A surface that mixes aromatic side chains with lysines and exposed backbone poses a chemical problem: a binder must cover the greasy patches while supplying partners for the polar groups it takes out of water. This site, on a DUF669 domain-containing protein from Candidatus Altiarchaeales archaeon WOR_SM1_86-2, was such a surface, built largely from strands and loops.

Target sequence: MDLGFEQLLAEHQQEFSEAEVFDNWMPPVGTYVVSITKFDSGQGSKNDMNLLWWKPTCMIEDVQLEINGKTFTIFYSTKACGIFKGAARVISEDATLNDIVEAHKVFEKSVGIVAEVEILITVAKNGKEYKNCYFRRILKTTASSADVDQAPVEGQAVEAPVDAPLPEPVEAPPVV

Starting binder, a three-helix minibinder of 64 residues: GMEELYAFAFSRLGQLGNQGMSDEKLEELFEEFSDLLEEAESDEEAEDEFPDRADQAIQEMLNQ

Backbone model:
Amino acid sequence: MDLGFEQLLAEHQQEFSEAEVFDNWMPPVGTYVVSITKFDSGQGSKNDMNLLWWKPTCMIEDVQLEINGKTFTIFYSTKACGIFKGAARVISEDATLNDIVEAHKVFEKSVGIVAEVEILITVAKNGKEYKNCYFRRILKTTASSADVDQAPVEGQAVEAPVDAPLPEPVEAPPVV
Amino acid sequence: GMEELYAFAFSRLGQLGNQGMSDEKLEELFEEFSDLLEEAESDEEAEDEFPDRADQAIQEMLNQ
């Protein structure tokens, strides 16, 4: 073995070991059930502090798929904010949502939501392909459901529900 | 249109975030993409070149 060549390789080892490899994995084109497992947000720090961004991370939830448990991350920004608004409307189940502070809060509370997403390929003008991920509908929310109805209704407030009664409303059966 | 170029940019940034690129590096790339996209708003050549320039900027960031 040529010792000079091995020495030459060794000179590159630190750069090699520190090198990052870009893996641009996203799920194949299709429809998937995912859970939102993480959410980050921030703003630009140098040239444009008004460049706000949002970054939810999704995990594939289908035990029959080899990709079950793999994650992928979606990125939104105030640039082209219709993309962010469309996603927020799906996650909140409010097709009329139009308040950006509310959209942000929707995503801040989104960890644990289970949703259906669609992965599509688009081809840019120069022929480069890229995948987009679109939330399509919510399958499970973090909002309380029937279990919350069993919280102390006590002192009631539970006004919540139905109504408002005096002849009692059936907001819920007071018994049973 | 410009929405499609932002969608390209968002797709790339999401993949880098999934790979573990720090938020600081993602912000830096996004600021660079935003500058390129501002040029693309008024220059058809810049619009056509954006996907290549974006991928070049990613590679330069990864080579640091």
């Amino acid at each position: 073995m040529d010792l000079g060549f091995e020495q030459l390789l060794a000179e590159h080892q630190q750069e090699f070991s520190e090198a990052e490899v870009f893996d641009n994995w996203m799920p194949p084109v299709g429809t998937y059930v995912v859970s939102i497992t993480k959410f980050d947000s921030g703003q630009g720090s140098k040239n444009d502090m008004n460049l706000l961004w949002w970054k939810p991370t999704c995990m594939i939830e289908d035990v029959q798929l080899e990709i079950n448990g793999k994650t992928f991350t979606i990125f939104y920004s105030t640039k082209a904010c219709g993309i962010f608004k469309g996603a927020a409307r799906v996650i909140s189940e409010d097709a009329t949502l139009n308040d950006i502070v509310e959209a942000h809060k929707v995503f801040e509370k989104s960890v644990g939501i289970v949703a259906e997403v669609e992965i599509l390929i688009t081809v840019a003008k120069n022929g480069k392909e890229y995948k987009n991920c679109y939330f399509r509908r919510i399958l499970k929310t973090t909002a309380s459901s029937a279990d919350v109805d069993q919280a102390p209704v006590e002192g009631q407030a539970v006004e919540a529900p139905v109504d408002a009664p005096l002849p009692e409303p059936v907001e819920a059966p007071p018994v049973v | 249109g410009m929405e499609e170029l932002y969608a390209f940019a968002f797709s790339r940034l999401g993949q880098l975030g999934n790979q573990g690129m720090s938020d600081e590096k993602l912000e830096e790339l996004f600021e660079e993409f935003s500058d390129l996209l501002e040029e693309a708003e008024s220059d058809e050549e810049a619009e056509d070149e954006f996907p290549d320039r974006a991928d070049q900027a990613i590679q330069e960031m990864l080579n640091q």

All structures were modeled, and the effects on binding are estimates that no experiment has tested. A script chose the replacements, always in the binder, and each candidate was built on and compared with the current lead, initially the starting design.

Tyr6→Val was predicted to weaken binding. Both side chains lay against the target's Lys79 and Ala80 from the first helix. The smaller valine may have covered them less well, though contacts also shifted elsewhere. Tyrosine stayed.

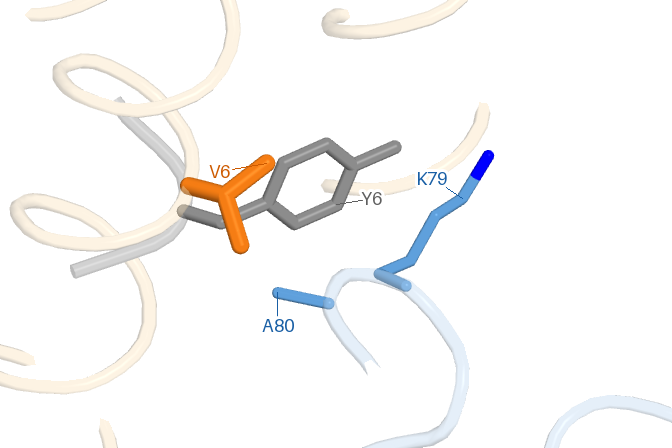
Tyr6→Val beside target Lys79 and Ala80, with the old side chain gray, the new one orange and target residues blue. Here and below, any dashes link polar atoms that lie close in one sampled model; the text counts only contacts that most of the models share.

Phe8→Ser/Glu27→Leu was far less likely to bind, by the model, and could not be placed reliably. Phe8 had rested against target Lys128 and Tyr130, while Glu27 had hydrogen-bonded to target Trp53. Losing either the ring or the polar partner could have been responsible.

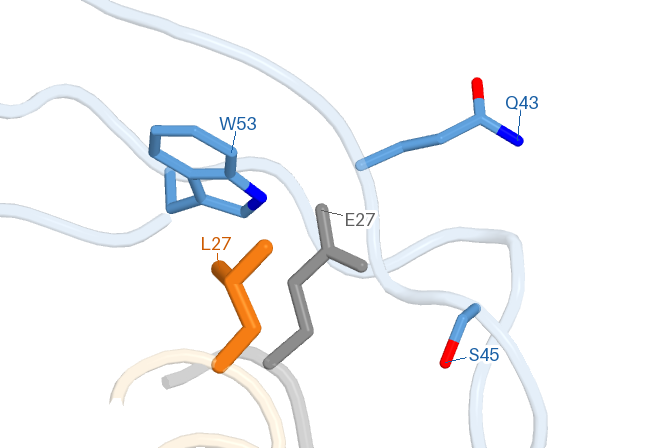
Glu27→Leu with target Gln43, Ser45 and Trp53.

Gln19→Lys/Asp48→Tyr left predicted binding about the same and was not kept. Lysine gave up glutamine's hydrogen bonds to the backbone of target Val21 and Asp23. In the third helix, tyrosine traded a salt bridge with target Lys125 for contact with Lys125 and Asn126. New bonds to target Thr73 may have offset the losses.

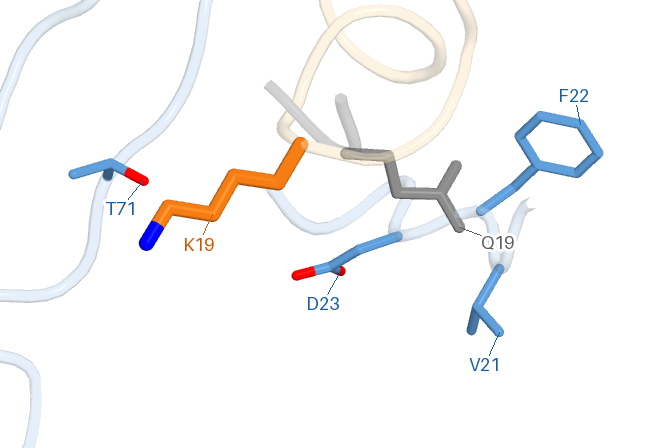
Gln19→Lys with target Val21, Phe22, Asp23 and Thr71.

Phe8→Trp was predicted to impair binding severely, leaving no dependable model of the complex. Since the side chain remained aromatic, the likely trouble was fit: the space by target Lys128 and Tyr130 may not have accommodated the larger indole.

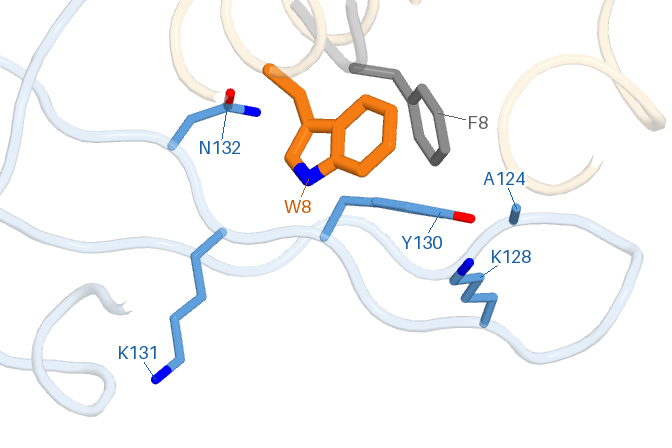
Phe8→Trp with target Ala124, Lys128 and Tyr130.

Phe30→Ser/Asp55→Trp underperformed badly in silico, and its position on the target was uncertain. Phe30 had reached from the second helix to target Leu51, Phe75, Ser77 and Lys79, and Asp55 had formed a salt bridge with target Lys128. A broad hydrophobic contact and a charge pair were removed together, so their costs could not be separated.

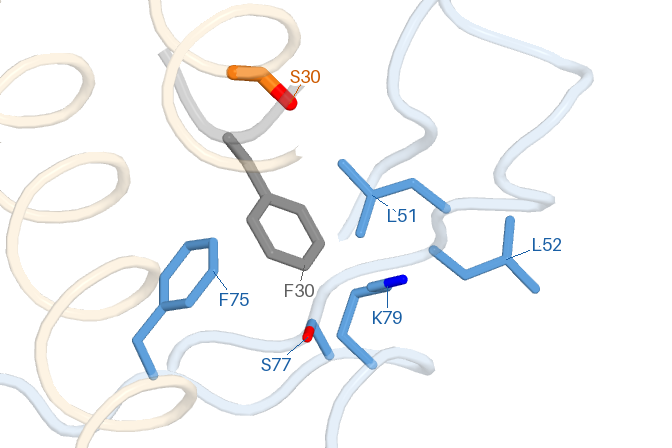
Phe30→Ser with target Leu51, Phe75, Ser77 and Lys79.

Ala7→Gln was predicted to improve binding and became the current lead. Alanine, in the first helix, had only grazed target Ile83, Tyr130 and Asn132. Glutamine reached Ile83, and its backbone hydrogen-bonded to Asn132, suggesting that the longer side chain filled unused room.

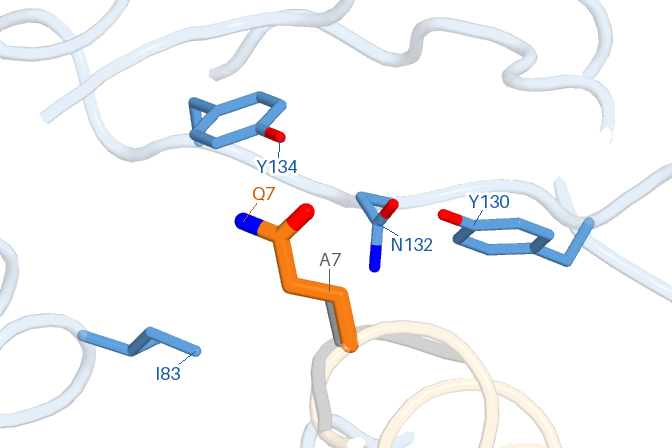
Ala7→Gln with target Ile83, Tyr130 and Asn132.

Leu62→Asn was predicted to diminish binding sharply. Leucine, near the end of the third helix, had leaned on target Phe22, whereas asparagine made no lasting contact. Binder Gln15 and Gln19 also lost touch with that ring, so leucine may have held a small cluster together.

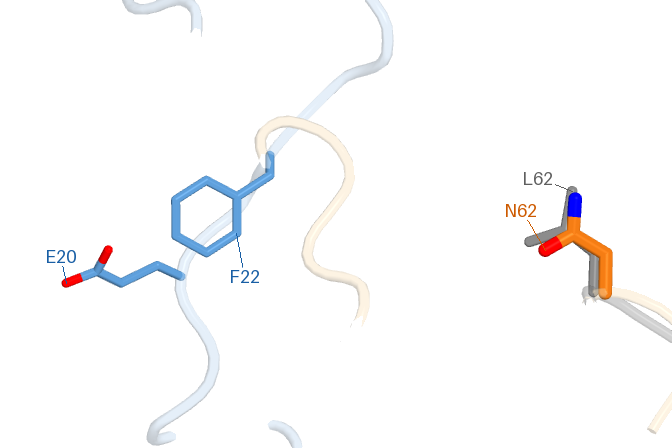
Leu62→Asn with target Glu20 and Phe22.

With Tyr6→Glu/Gln15→His/Leu16→Val, binding was much less likely, by the model. Glutamate kept target Ala80 but lost Lys79. Histidine preserved glutamine's contacts and added target Trp25, while valine still touched target Phe22. The contacts did not explain so large a drop, although removing Tyr6 had been unfavorable before.

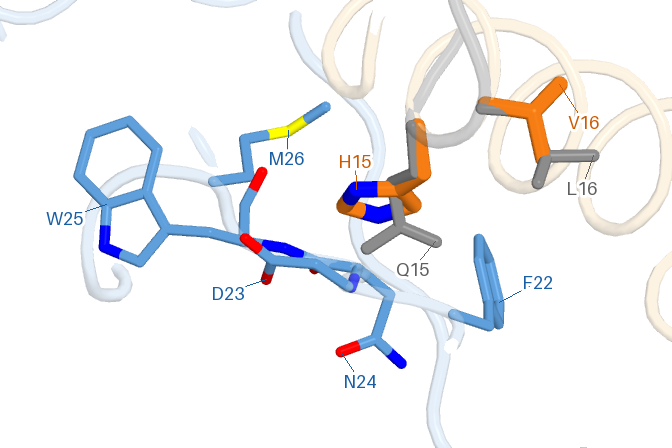
Gln15→His/Leu16→Val with target Phe22, Asn24, Trp25 and Met26.

Leu5→Asn/Phe10→Met/Glu27→Ser performed about as well as the current lead in silico and was set aside. Position 5 had no persistent target contact in either form. Methionine retained phenylalanine's contacts with target Phe75, Tyr76 and Ser77 but lost Ile83. Serine hydrogen-bonded to target Trp53 and the Gln43 backbone, which glutamate only brushed in the current lead.

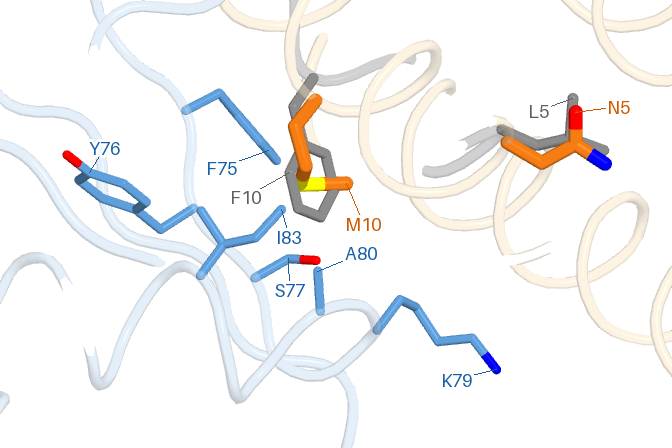
Leu5→Asn/Phe10→Met with target Phe75, Tyr76, Ser77 and Ile83.

Phe10→Met/Asn18→Ser was predicted to strengthen binding, and both replacements were carried forward. Methionine again lay along target Phe75, Tyr76 and Ser77. Asparagine had hydrogen-bonded to target Thr71; serine instead bonded to the side chain and backbone of Thr73, still touching Phe72. Its short reach may have suited a close approach to this strand, but neither replacement was tested alone.

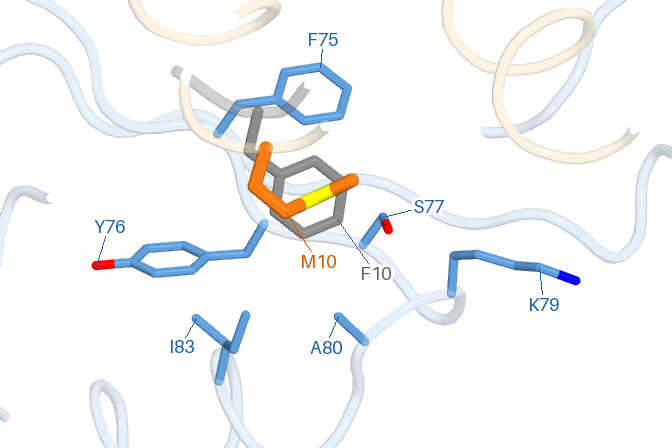
Phe10→Met with target Phe75, Tyr76, Ser77 and Ile83.

Ser11→Leu/Pro51→Ser was predicted to weaken binding greatly, with no trustworthy arrangement of the two chains. Ser11 had sat against target Tyr130 and hydrogen-bonded to the Lys131 backbone, a bond that leucine's bulkier, nonpolar side chain cannot make. Pro51 had touched target Asn126 and Lys128, and its loss may also have contributed.

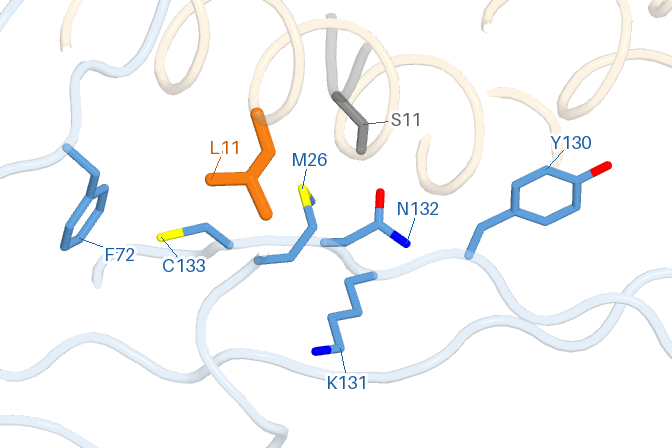
Ser11→Leu with target Met26, Tyr130 and Lys131.

Glu4→Gln/Phe8→Tyr/Leu62→Met strongly underperformed in silico. Glutamine bonded to the backbone of target Val123 instead of Lys125 and lost contact with Ala124 and Tyr130. Tyrosine kept target Tyr130 but exchanged Lys128 for Ala124, and methionine let go of target Phe22. These conservative replacements each altered a contact, and none could be singled out.

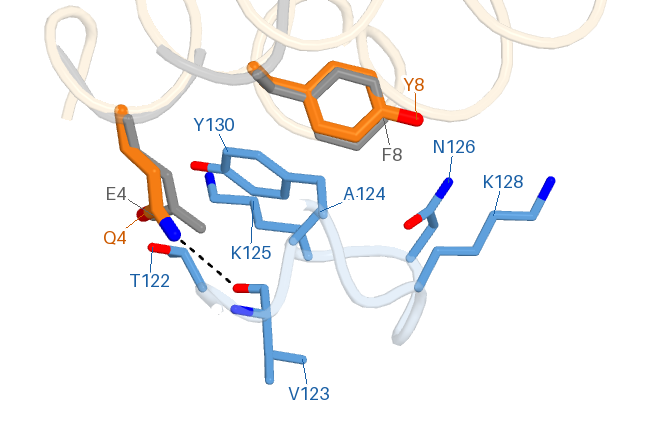
Glu4→Gln/Phe8→Tyr with target Val123, Ala124, Lys125, Lys128 and Tyr130.

Asp23→Asn/Glu27→Ser/Pro51→Glu was predicted to boost binding and became the current lead. In the second helix, Asp23 had paired with target Lys55 but sat close to the like-charged Asp40. Asparagine hydrogen-bonded to Lys55 and kept contact with target Trp53, presumably without the repulsion. Serine again found the target's Gln43 backbone, and Glu51 added target Ala124 to proline's contacts. The gain belonged to the set as a whole.

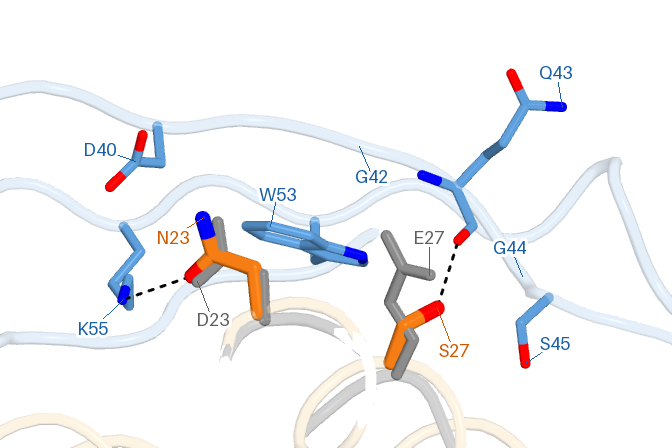
Asp23→Asn/Glu27→Ser with target Asp40, Gln43, Trp53 and Lys55.

Gly14→Leu made binding far less likely, by the model. The backbone hydrogen bond to target Thr73 survived, and leucine added contacts with target Met26, Thr73 and Ile74, but binder Gln15 lost Met26. The new side chain probably crowded a spot where the first helix ran close to the target.

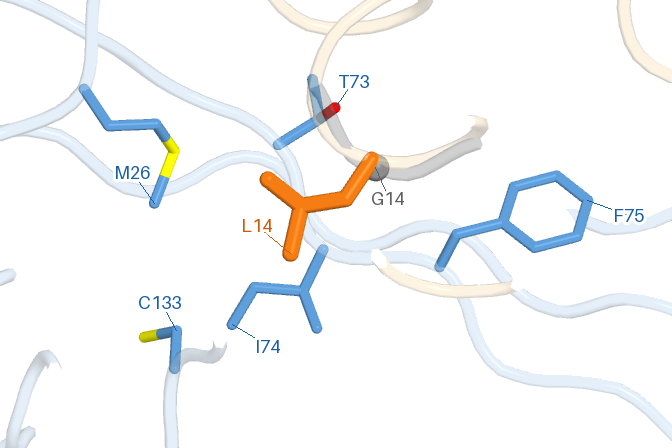
Gly14→Leu with target Met26, Thr73 and Ile74.

Phe8→Met/Glu28→Tyr was predicted to impair binding substantially. Methionine touched target Ala124 and Tyr130 but lost Lys128, and binder Gln7 and Ser11 both lost Tyr130. Tyrosine engaged target Ser45 and Lys46, where glutamate had made little contact. Loosening around Tyr130 was a plausible cause, though not an isolated one.

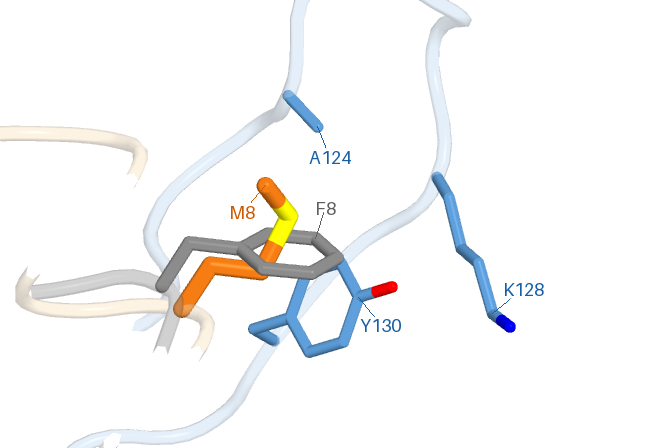
Phe8→Met with target Ala124, Lys128 and Tyr130.

Glu31→Tyr/Ser34→Tyr underperformed in silico. Glu31 had hydrogen-bonded along the target's loop backbone from Ser45 to Asp48, whereas tyrosine bonded only to Gly44 and Ser45. Tyr34 added target Met49 to serine's contacts with Leu51 and Lys79. Extra aromatic surface and new salt bridges elsewhere apparently did not compensate for the reduced hold on the loop.

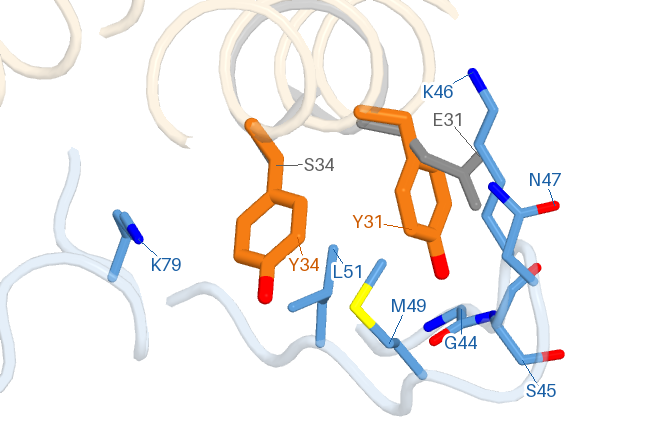
Glu31→Tyr/Ser34→Tyr with target Gly44, Ser45, Met49, Leu51 and Lys79.

Gly20→Leu/Glu31→Lys was predicted to diminish binding steeply. Leucine, in the loop after the first helix, reached target Phe22, which glycine had only skimmed. Lysine kept target Leu51 but lost all of glutamate's hydrogen bonds, as expected if the target loop offered backbone NH groups needing an acceptor. Replacing the flexible glycine may have hurt too.

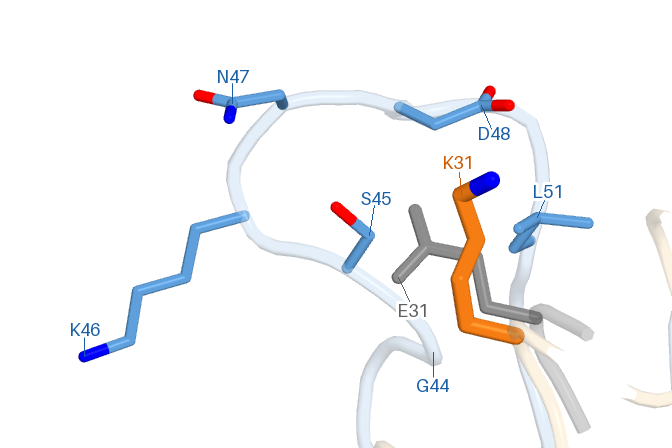
Glu31→Lys with target Ser45, Lys46, Asn47, Asp48 and Leu51.

Leu13→Arg was much less likely to bind, by the model, and yielded no credible complex. Leucine had lain against target Phe75, alongside binder Met10 and Phe30. A long, charged side chain was probably a poor match for this hydrophobic cluster.

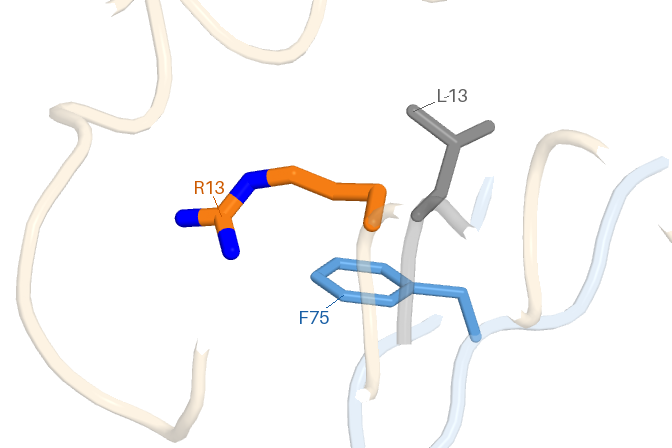
Leu13→Arg with target Phe75.

Glu51→His left predicted binding essentially unchanged, and glutamate stayed. Both residues touched target Ala124, Asn126 and Lys128, suggesting that a negative charge was not essential here.

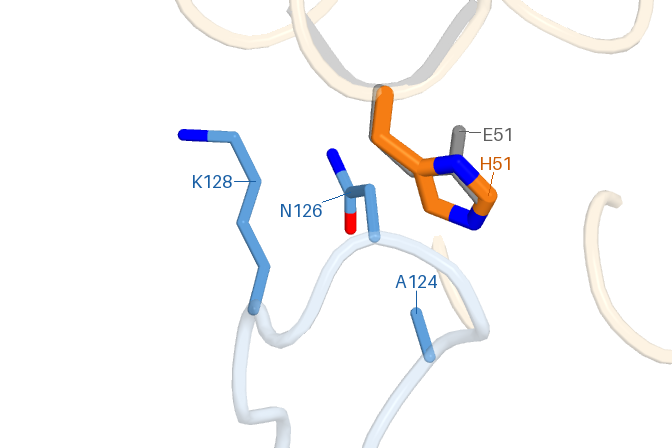
Glu51→His with target Ala124, Asn126 and Lys128.

The best design overall carried Ala7→Gln/Phe10→Met/Asn18→Ser/Asp23→Asn/Glu27→Ser/Pro51→Glu. It far outperformed the start in silico, with a confidently modeled interface.

Final sequence: GMEELYQFAMSRLGQLGSQGMSNEKLSELFEEFSDLLEEAESDEEAEDEFEDRADQAIQEMLNQ

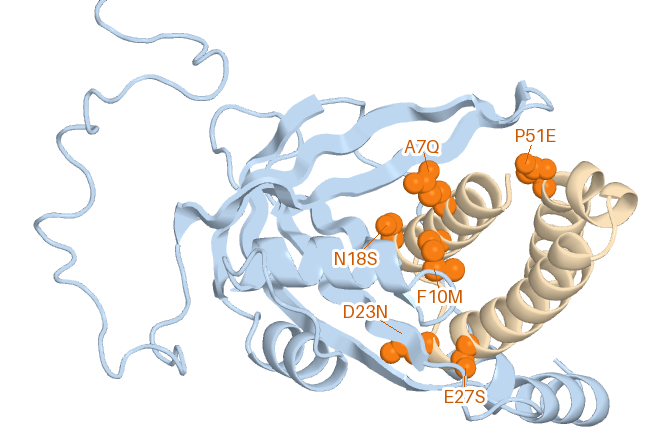
The whole final complex, with the target pale blue, the binder pale orange and side chains that differ from the start as orange spheres.

The predictions favored a binder with well-fitted hydrophobic groups at the target's aromatic patches: Phe8 against Tyr130 and Lys128, Leu62 against Phe22, and Met10, Leu13 and Phe30 around Phe75. Single replacements supported Phe8, Leu13 and Leu62 most directly. Tyr6 was preferred beside target Ala80, and glutamine over alanine at position 7. Where the first helix approached the target's strands, the models favored small residues: Gly14 and, on evidence from combined replacements, Ser11 and Ser18.

Among the polar contacts, also judged from combinations, the predictions favored neutral hydrogen-bonding residues at binder positions 23 and 27 and a carboxylate at 31 for the target's Ser45 to Asp48 loop. Binder Asp48, Asp52 and Asp55 paired with target Lys125 and Lys128, though their individual value was not established, and position 51 accepted glutamate or histidine. The changes to avoid, by these models, were bulk at 14, charge at 13, and replacing Phe8, Leu62 or Glu31, even when the newcomer made additional contacts.